# Designing a minibinder for an Asp23/Gls24 family envelope stress response protein

Target sequence: MSGSIHITEAALASLIGLTAHEIPGVVGMAPANLKEGLSRVLGRANASDGVVIGKDNGKFTADLYIVAAYGVSIPTVARNITDRVEHVVRTQAGIELAATRVHAVGVQRV

Starting binder, 82 residues: MSELEKLIEELKEIEDVEFEFLEPLGDDDEEYIEMRFIIPRPDSDDEEKPNKIEITLILEKDEDIVVEVLKRVLEDAKKRLQ

Predicted complex (target, then binder):
Amino acid sequence: MSGSIHITEAALASLIGLTAHEIPGVVGMAPANLKEGLSRVLGRANASDGVVIGKDNGKFTADLYIVAAYGVSIPTVARNITDRVEHVVRTQAGIELAATRVHAVGVQRV
Amino acid sequence: MSELEKLIEELKEIEDVEFEFLEPLGDDDEEYIEMRFIIPRPDSDDEEKPNKIEITLILEKDEDIVVEVLKRVLEDAKKRLQ
């Protein structure tokens, strides 16, 4: 298939969230409105919760809000998320993200 | 010097990692610490990718948790420099 792939923002957010959730050290995803409910990050969210899709110069950007496991290196987890998400979005959606930003909004013992 | 202060000083000596404490997100009873880390991306084969990864970390104000997180960051950074 040589044409462009049309994807909704909701579908893109779900793809990214599912991909991020697979990375070792990620306990779950959190809502983007952190001021209202850091306590809400304790439960498992929907895959699209905690992924904010934006645009920069016509290209998609992604902000991911995760809860990390206690005792992991969060920068290492975040790098793994970024690398994997960008790869998956490129190969499965045909999209080059202009930015991928990881926000570790909590640490949970597992 | 406290263990937290020692860790912060060691992190500042690492040239490849930038970090800072940001303004707390919560109210008085549920104050949180926000930290931002900027880590270089060693693979520069693709100029369309950002050459740095920005990470935001939001933690409850609990020195034991913050110290553990920073220890892991420091250990990881030392491995990359060796």

The site combines an exposed target strand around V102 to A104, a loop from Y70 to S73, and a helix bearing I74, P75, A78 and R79. The binder's third strand pairs with the target strand, its second helix lies against the loop and the start of the helix, and its R41 forms salt bridges with target D83 and E86. Every structure and binding outcome here is computed, not measured.

## L57->I

What does moving a side-chain branch on the binder's third strand do?

It is predicted to strengthen binding greatly, and I57 is carried forward. Like leucine, isoleucine touches target I74 and A104. Binder P42 gains contact with target R79, while binder D76 loses its hydrogen bond to target S73. These shifts hardly explain the gain; isoleucine's branch near the backbone may favor the strand shape.

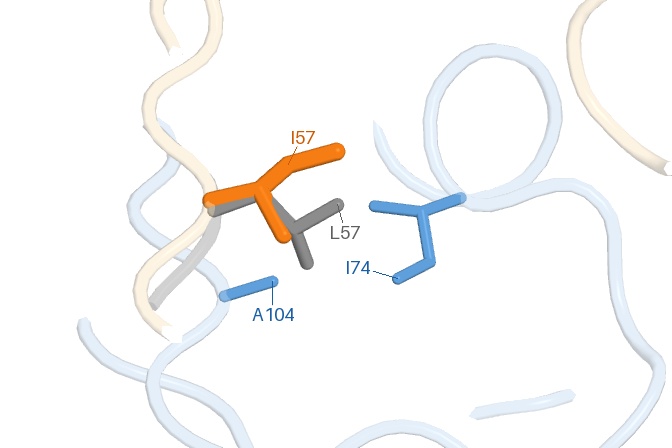
L57->I beside target I74 and A104, with the old side chain gray, the new one orange and target residues blue. In every panel, a dashed line is a polar contact in that particular model; the description keeps to bonds found in a majority of the models.

## R41->Q + L59->R

What happens when a loop loses an arginine and the third strand gains one?

The pair is expected to reduce affinity sharply, leaving no reliable bound arrangement. Glutamine cannot replace binder R41's salt bridges to target D83 and E86, and arginine puts charge where L59 met nonpolar target V107. Either could be responsible.

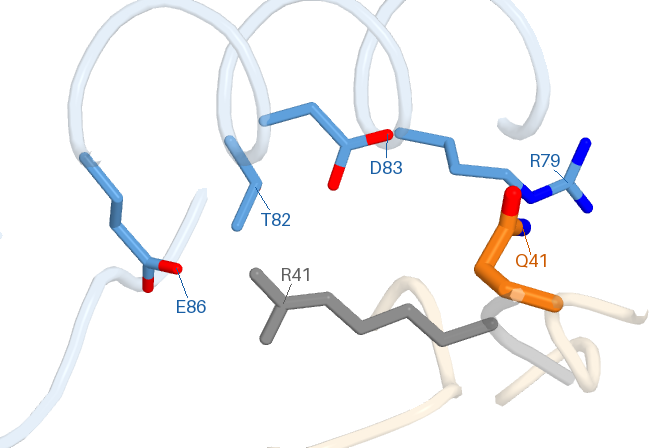
R41->Q overlaid on the earlier pose, near target R79, T82, D83 and E86.

## T56->L + R72->Y

How do leucine on the pairing strand and tyrosine on the second helix fare?

They are predicted to impair binding severely, and the binder cannot be placed with confidence. Binder T56 paired with the target backbone at V102 and A104 and hydrogen-bonded to H103; R72 bonded to target G71's backbone. Losing threonine's hydroxyl and strand preference, or arginine's reach, may matter.

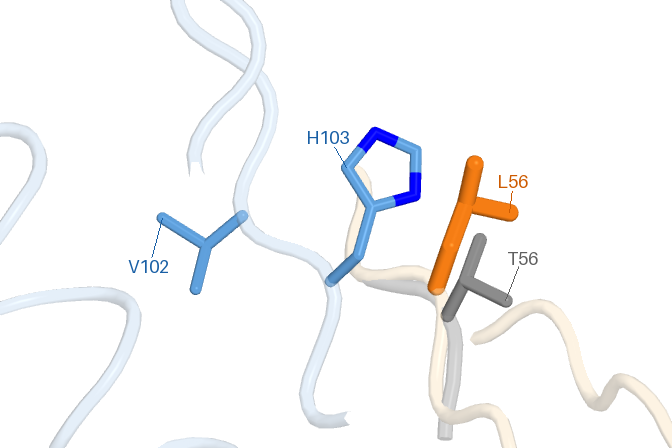
T56->L beside target V102 and H103.

## I58->W

What does a large aromatic ring do on the pairing strand?

It is predicted to be strongly deleterious. Tryptophan keeps isoleucine's backbone bond to target A104 and contact with V105, and also reaches target L34. The contacts do not explain the loss, though the ring may be too bulky to sit comfortably.

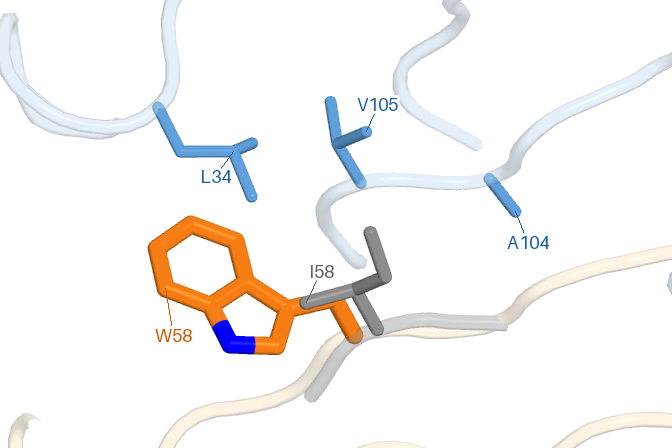
I58->W among target L34, A104 and V105.

## I53->L + I55->L

How does the target helix receive two leucines from the third strand?

The pair is predicted to improve binding and joins I57 in the best design so far. Binder position 53 adds target P75 and A78 to its R79 contact, while 55 adds I74 and V102 to P75 and A78. Binder E54 gains backbone pairing with target V102. The leucines seem to fill the space between target helix and strand better, though their shares cannot be separated.

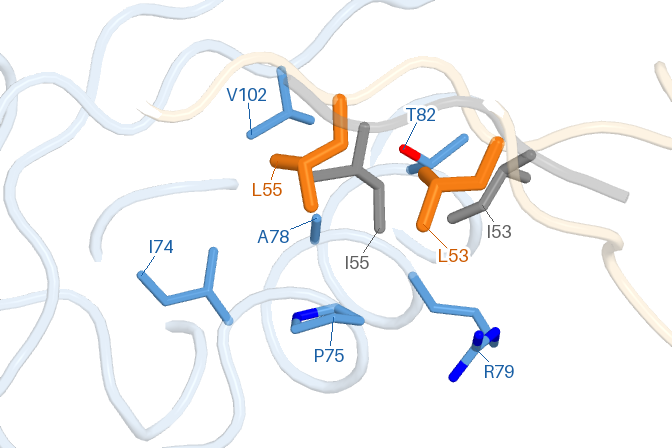
I53->L + I55->L against target I74, P75, A78, R79 and V102.

## N51->G + R72->F

What follows from a loop glycine and a phenylalanine on the second helix?

Binding is predicted to weaken. Binder position 51 has no lasting target contact either way. F72 lies against target G71, V72 and S73 but gives up arginine's bond to the G71 backbone, and binder D76 loses its bond to target T76. Lost hydrogen bonds or a floppier loop could be the cost.

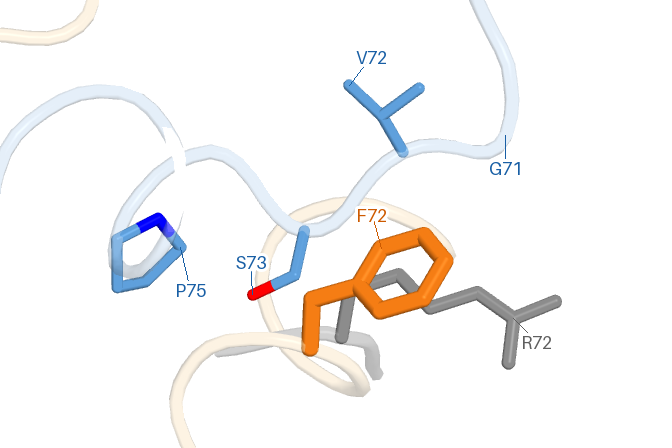
R72->F beside target G71, V72, S73 and P75.

## E48->N + P50->R + L53->Q + I57->Y

How does the binder respond to changes in the third strand and the loop before it?

Affinity is expected to fall steeply, and the binder shifts position. N48 removes a like-charge approach to target E96, while R50, like proline, only grazes target A98. Q53 hydrogen-bonds to target T82 but loses P75, and Y57 touches target I74 and A104. Polarity at 53 or bulk at 57 may disturb the nonpolar fit.

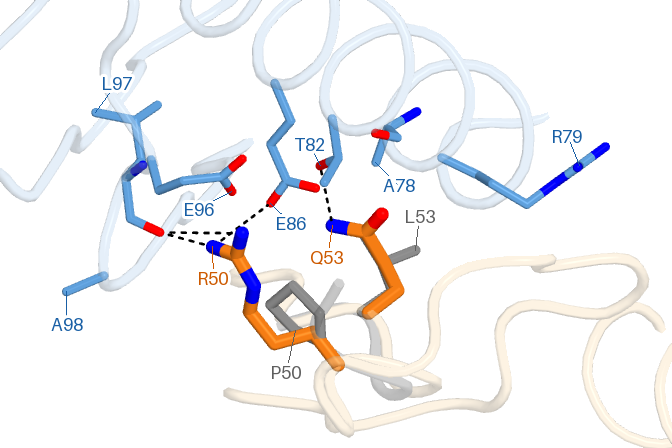
L53->Q + P50->R near target A78, R79, T82 and A98.

## D46->L

Does replacing a loop aspartate with leucine matter?

The mutation is predicted to be neutral and is not kept. Binder D46 only brushes target R90, and leucine finds no lasting partner, suggesting a peripheral position. The salt bridge from binder D27 to target R40 also disappears, without evident cost.

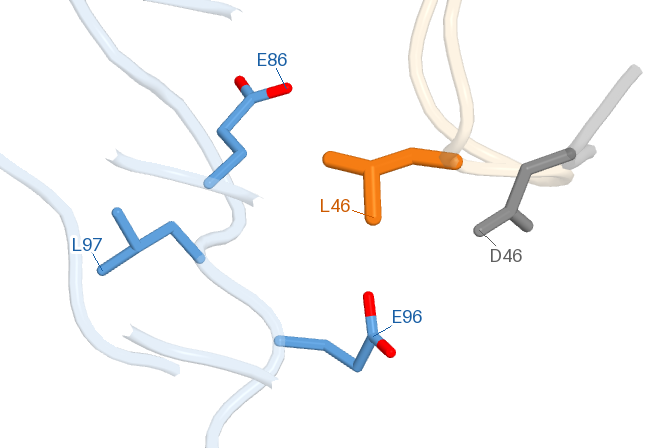
D46->L near target E86, E96 and L97, with the old binder overlaid on the new pose.

## M35->L + I39->L + V73->A + R80->Q

What is the effect of mutations spread over the second strand and second helix?

Predicted binding is essentially unchanged, and none is retained. Binder position 35 stays out of steady contact, while L39 and A73 still meet target P75. Q80 removes a positive charge near target R79. Small gains and losses may cancel.

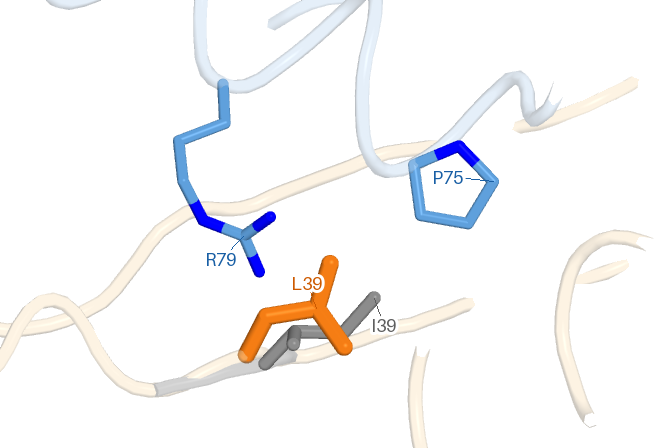
I39->L beside target P75 and R79.

## P50->K + L53->F + E54->W + I58->M

How do lysine, methionine and two aromatic rings fare in and around the third strand?

The set is predicted to be highly deleterious, with no dependable docked structure. Binder P50 was marginal, but L53 sat against the target helix, E54 met target R101, and I58 met target L38 and V105. The rings may crowd the interface, though no mutation is isolated.

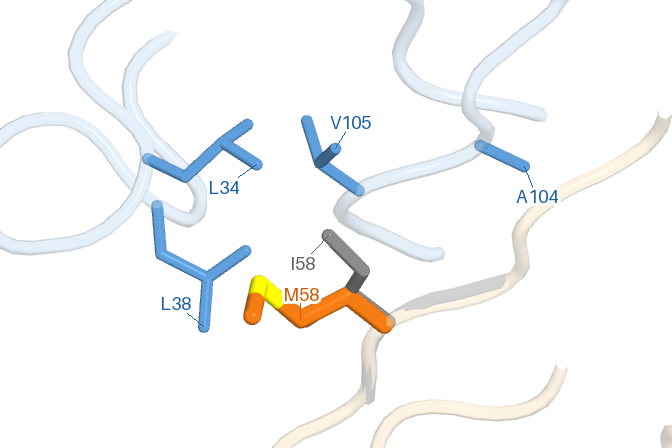
I58->M among target L34, L38, A104 and V105.

## G26->Y + I58->Q

What comes of a loop tyrosine and a polar residue at 58?

Together they are predicted to be neutral and are not adopted. Binder Y26 skims target K35, where glycine had no steady partner. Q58 gives up isoleucine's contacts with target L38 and V105 and its backbone bond to G106, but keeps the bond to A104. Those lost contacts seem dispensable, unless tyrosine compensates.

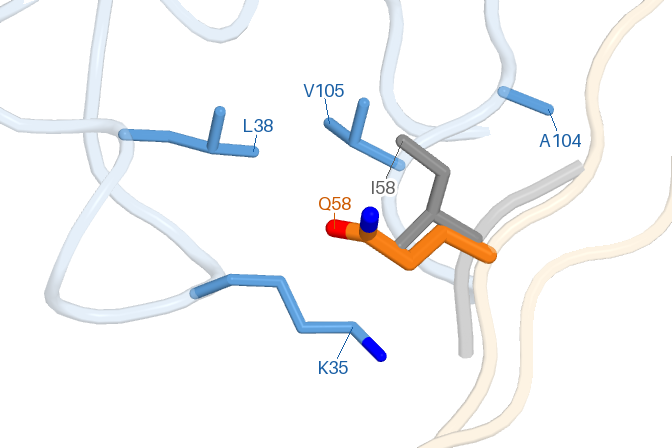
I58->Q near target K35, L38, A104 and V105.

## L53->H + T56->N

How do histidine and asparagine suit the pairing strand?

They are predicted to weaken binding substantially. Binder H53 keeps target R79 and reaches T82 but loses P75 and A78. N56 retains its backbone pairing and hydrogen-bonds to target H103, yet binder E54 loses its pairing with target V102. Poorer nonpolar contact or asparagine's low strand preference could be responsible.

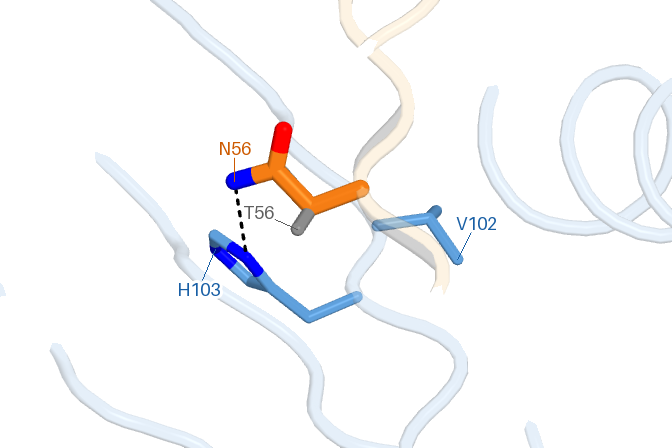
T56->N beside target V102 and H103.

## P40->A + R41->F + I57->L + I58->L

What results from mutating 40 and 41 alongside two strand isoleucines?

A large drop in affinity is expected, and no credible pose emerges. Binder P40 only grazed target R79, but F41 cannot form salt bridges with target D83 and E86. L57 undoes the earlier gain beside target I74, and L58 replaces another strand-favoring residue, beside target V105. Several causes may combine.

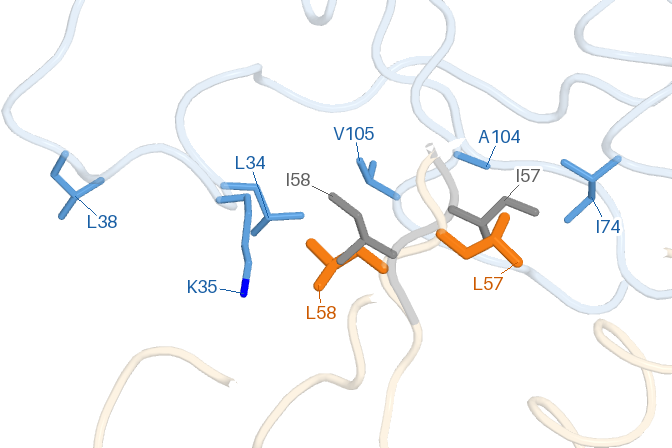
I57->L + I58->L near target L38, I74, A104 and V105.

## L59->Y + E68->D

What happens with a larger residue at the third strand's end and a shorter one on the second helix?

The pair is predicted to impair binding markedly, and the binder moves. Y59 keeps target G106 but trades V107 for I74, while binder V69 loses its own I74 contact. D68 no longer reaches target Y70. Tyrosine may intrude between the binder helix and the target.

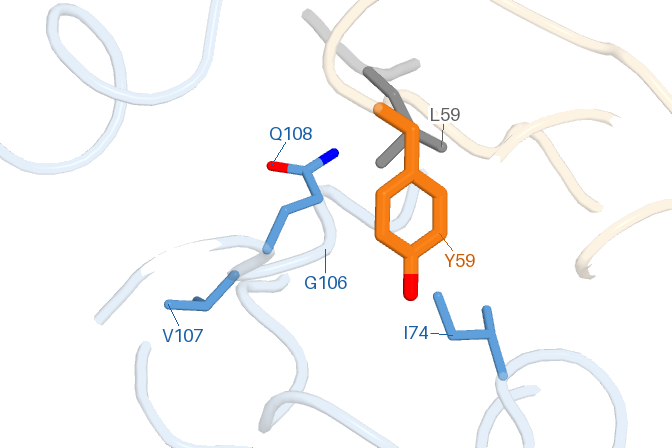
L59->Y among target I74, G106, V107 and Q108.

## E15->P + V69->Q + R72->F + R80->Q

How does a loop proline fare with a reworked face of the second helix?

The combination is expected to enhance affinity and becomes the best design so far. Binder Q69 keeps valine's contact with target I74 and adds hydrogen bonds to the backbone of target V72 and I74. F72 loses the bond to target G71 but reaches P75. Q80 rests against target R79 without the former like charge, and position 15 remains without a steady contact.

F72 and Q80 appeared earlier in sets that brought no gain. This makes Q69's hydrogen bonds a plausible contributor, although no design isolates them.

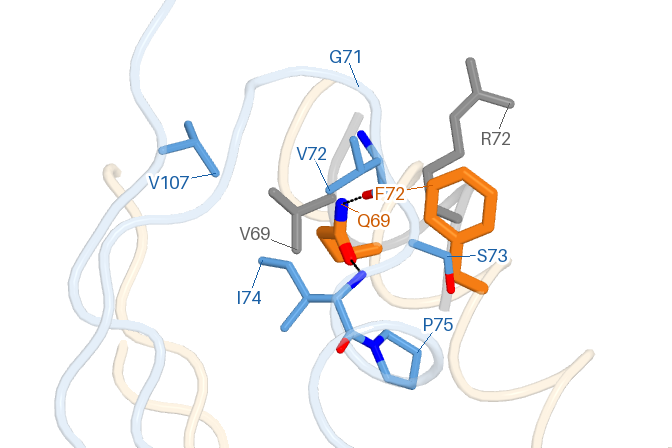
V69->Q + R72->F against target G71, V72, S73, I74 and P75.

## L55->K

What does lysine do in the middle of the third strand?

It is predicted to weaken binding drastically, leaving the binder's placement uncertain. Binder L55 nestles among target I74, P75, A78 and V102, all nonpolar. Lysine would probably bury a charge there with no partner.

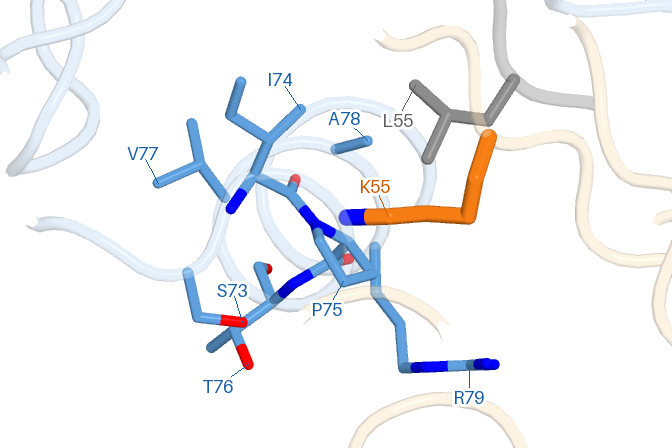
L55->K overlaid on the earlier pose, near target I74, P75, A78 and R79.

## What this target wants from a binder

The best design overall carries E15->P + I53->L + I55->L + L57->I + V69->Q + R72->F + R80->Q. It is predicted to bind far more strongly than the starting binder, with a confidently modelled interface.

Final sequence: MSELEKLIEELKEIPDVEFEFLEPLGDDDEEYIEMRFIIPRPDSDDEEKPNKLELTIILEKDEDIVVEQLKFVLEDAKKQLQ

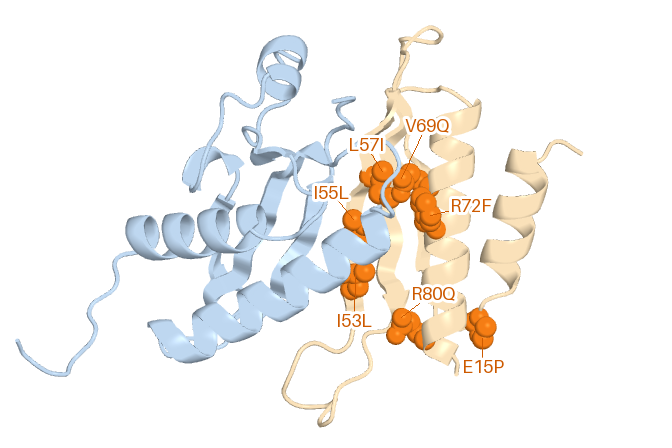
The final complex, with the target pale blue, the binder pale orange and side chains that differ from the start as orange spheres.

The predictions favor a binder strand, from 54 to 58, that pairs with the target backbone at V102, A104 and G106. Its side chains do best as medium-sized nonpolar residues where they face the target helix: leucine at 53 and 55, and isoleucine at 57. Binder T56 beside target H103, L59 against target V107, and R41 opposite target D83 and E86 appear worth keeping, although each is only replaced alongside other mutations.

On the binder's second helix, the favored combination is glutamine at 69 to bond with the exposed target backbone, phenylalanine at 72 against target P75, and uncharged glutamine at 80 beside target R79. Binder loop position 46 appears more forgiving.

The predictions argue most directly against lysine at binder position 55 and tryptophan at 58. With less certainty, they also disfavor polar residues at 53 and aromatic rings at 53, 57 and 59.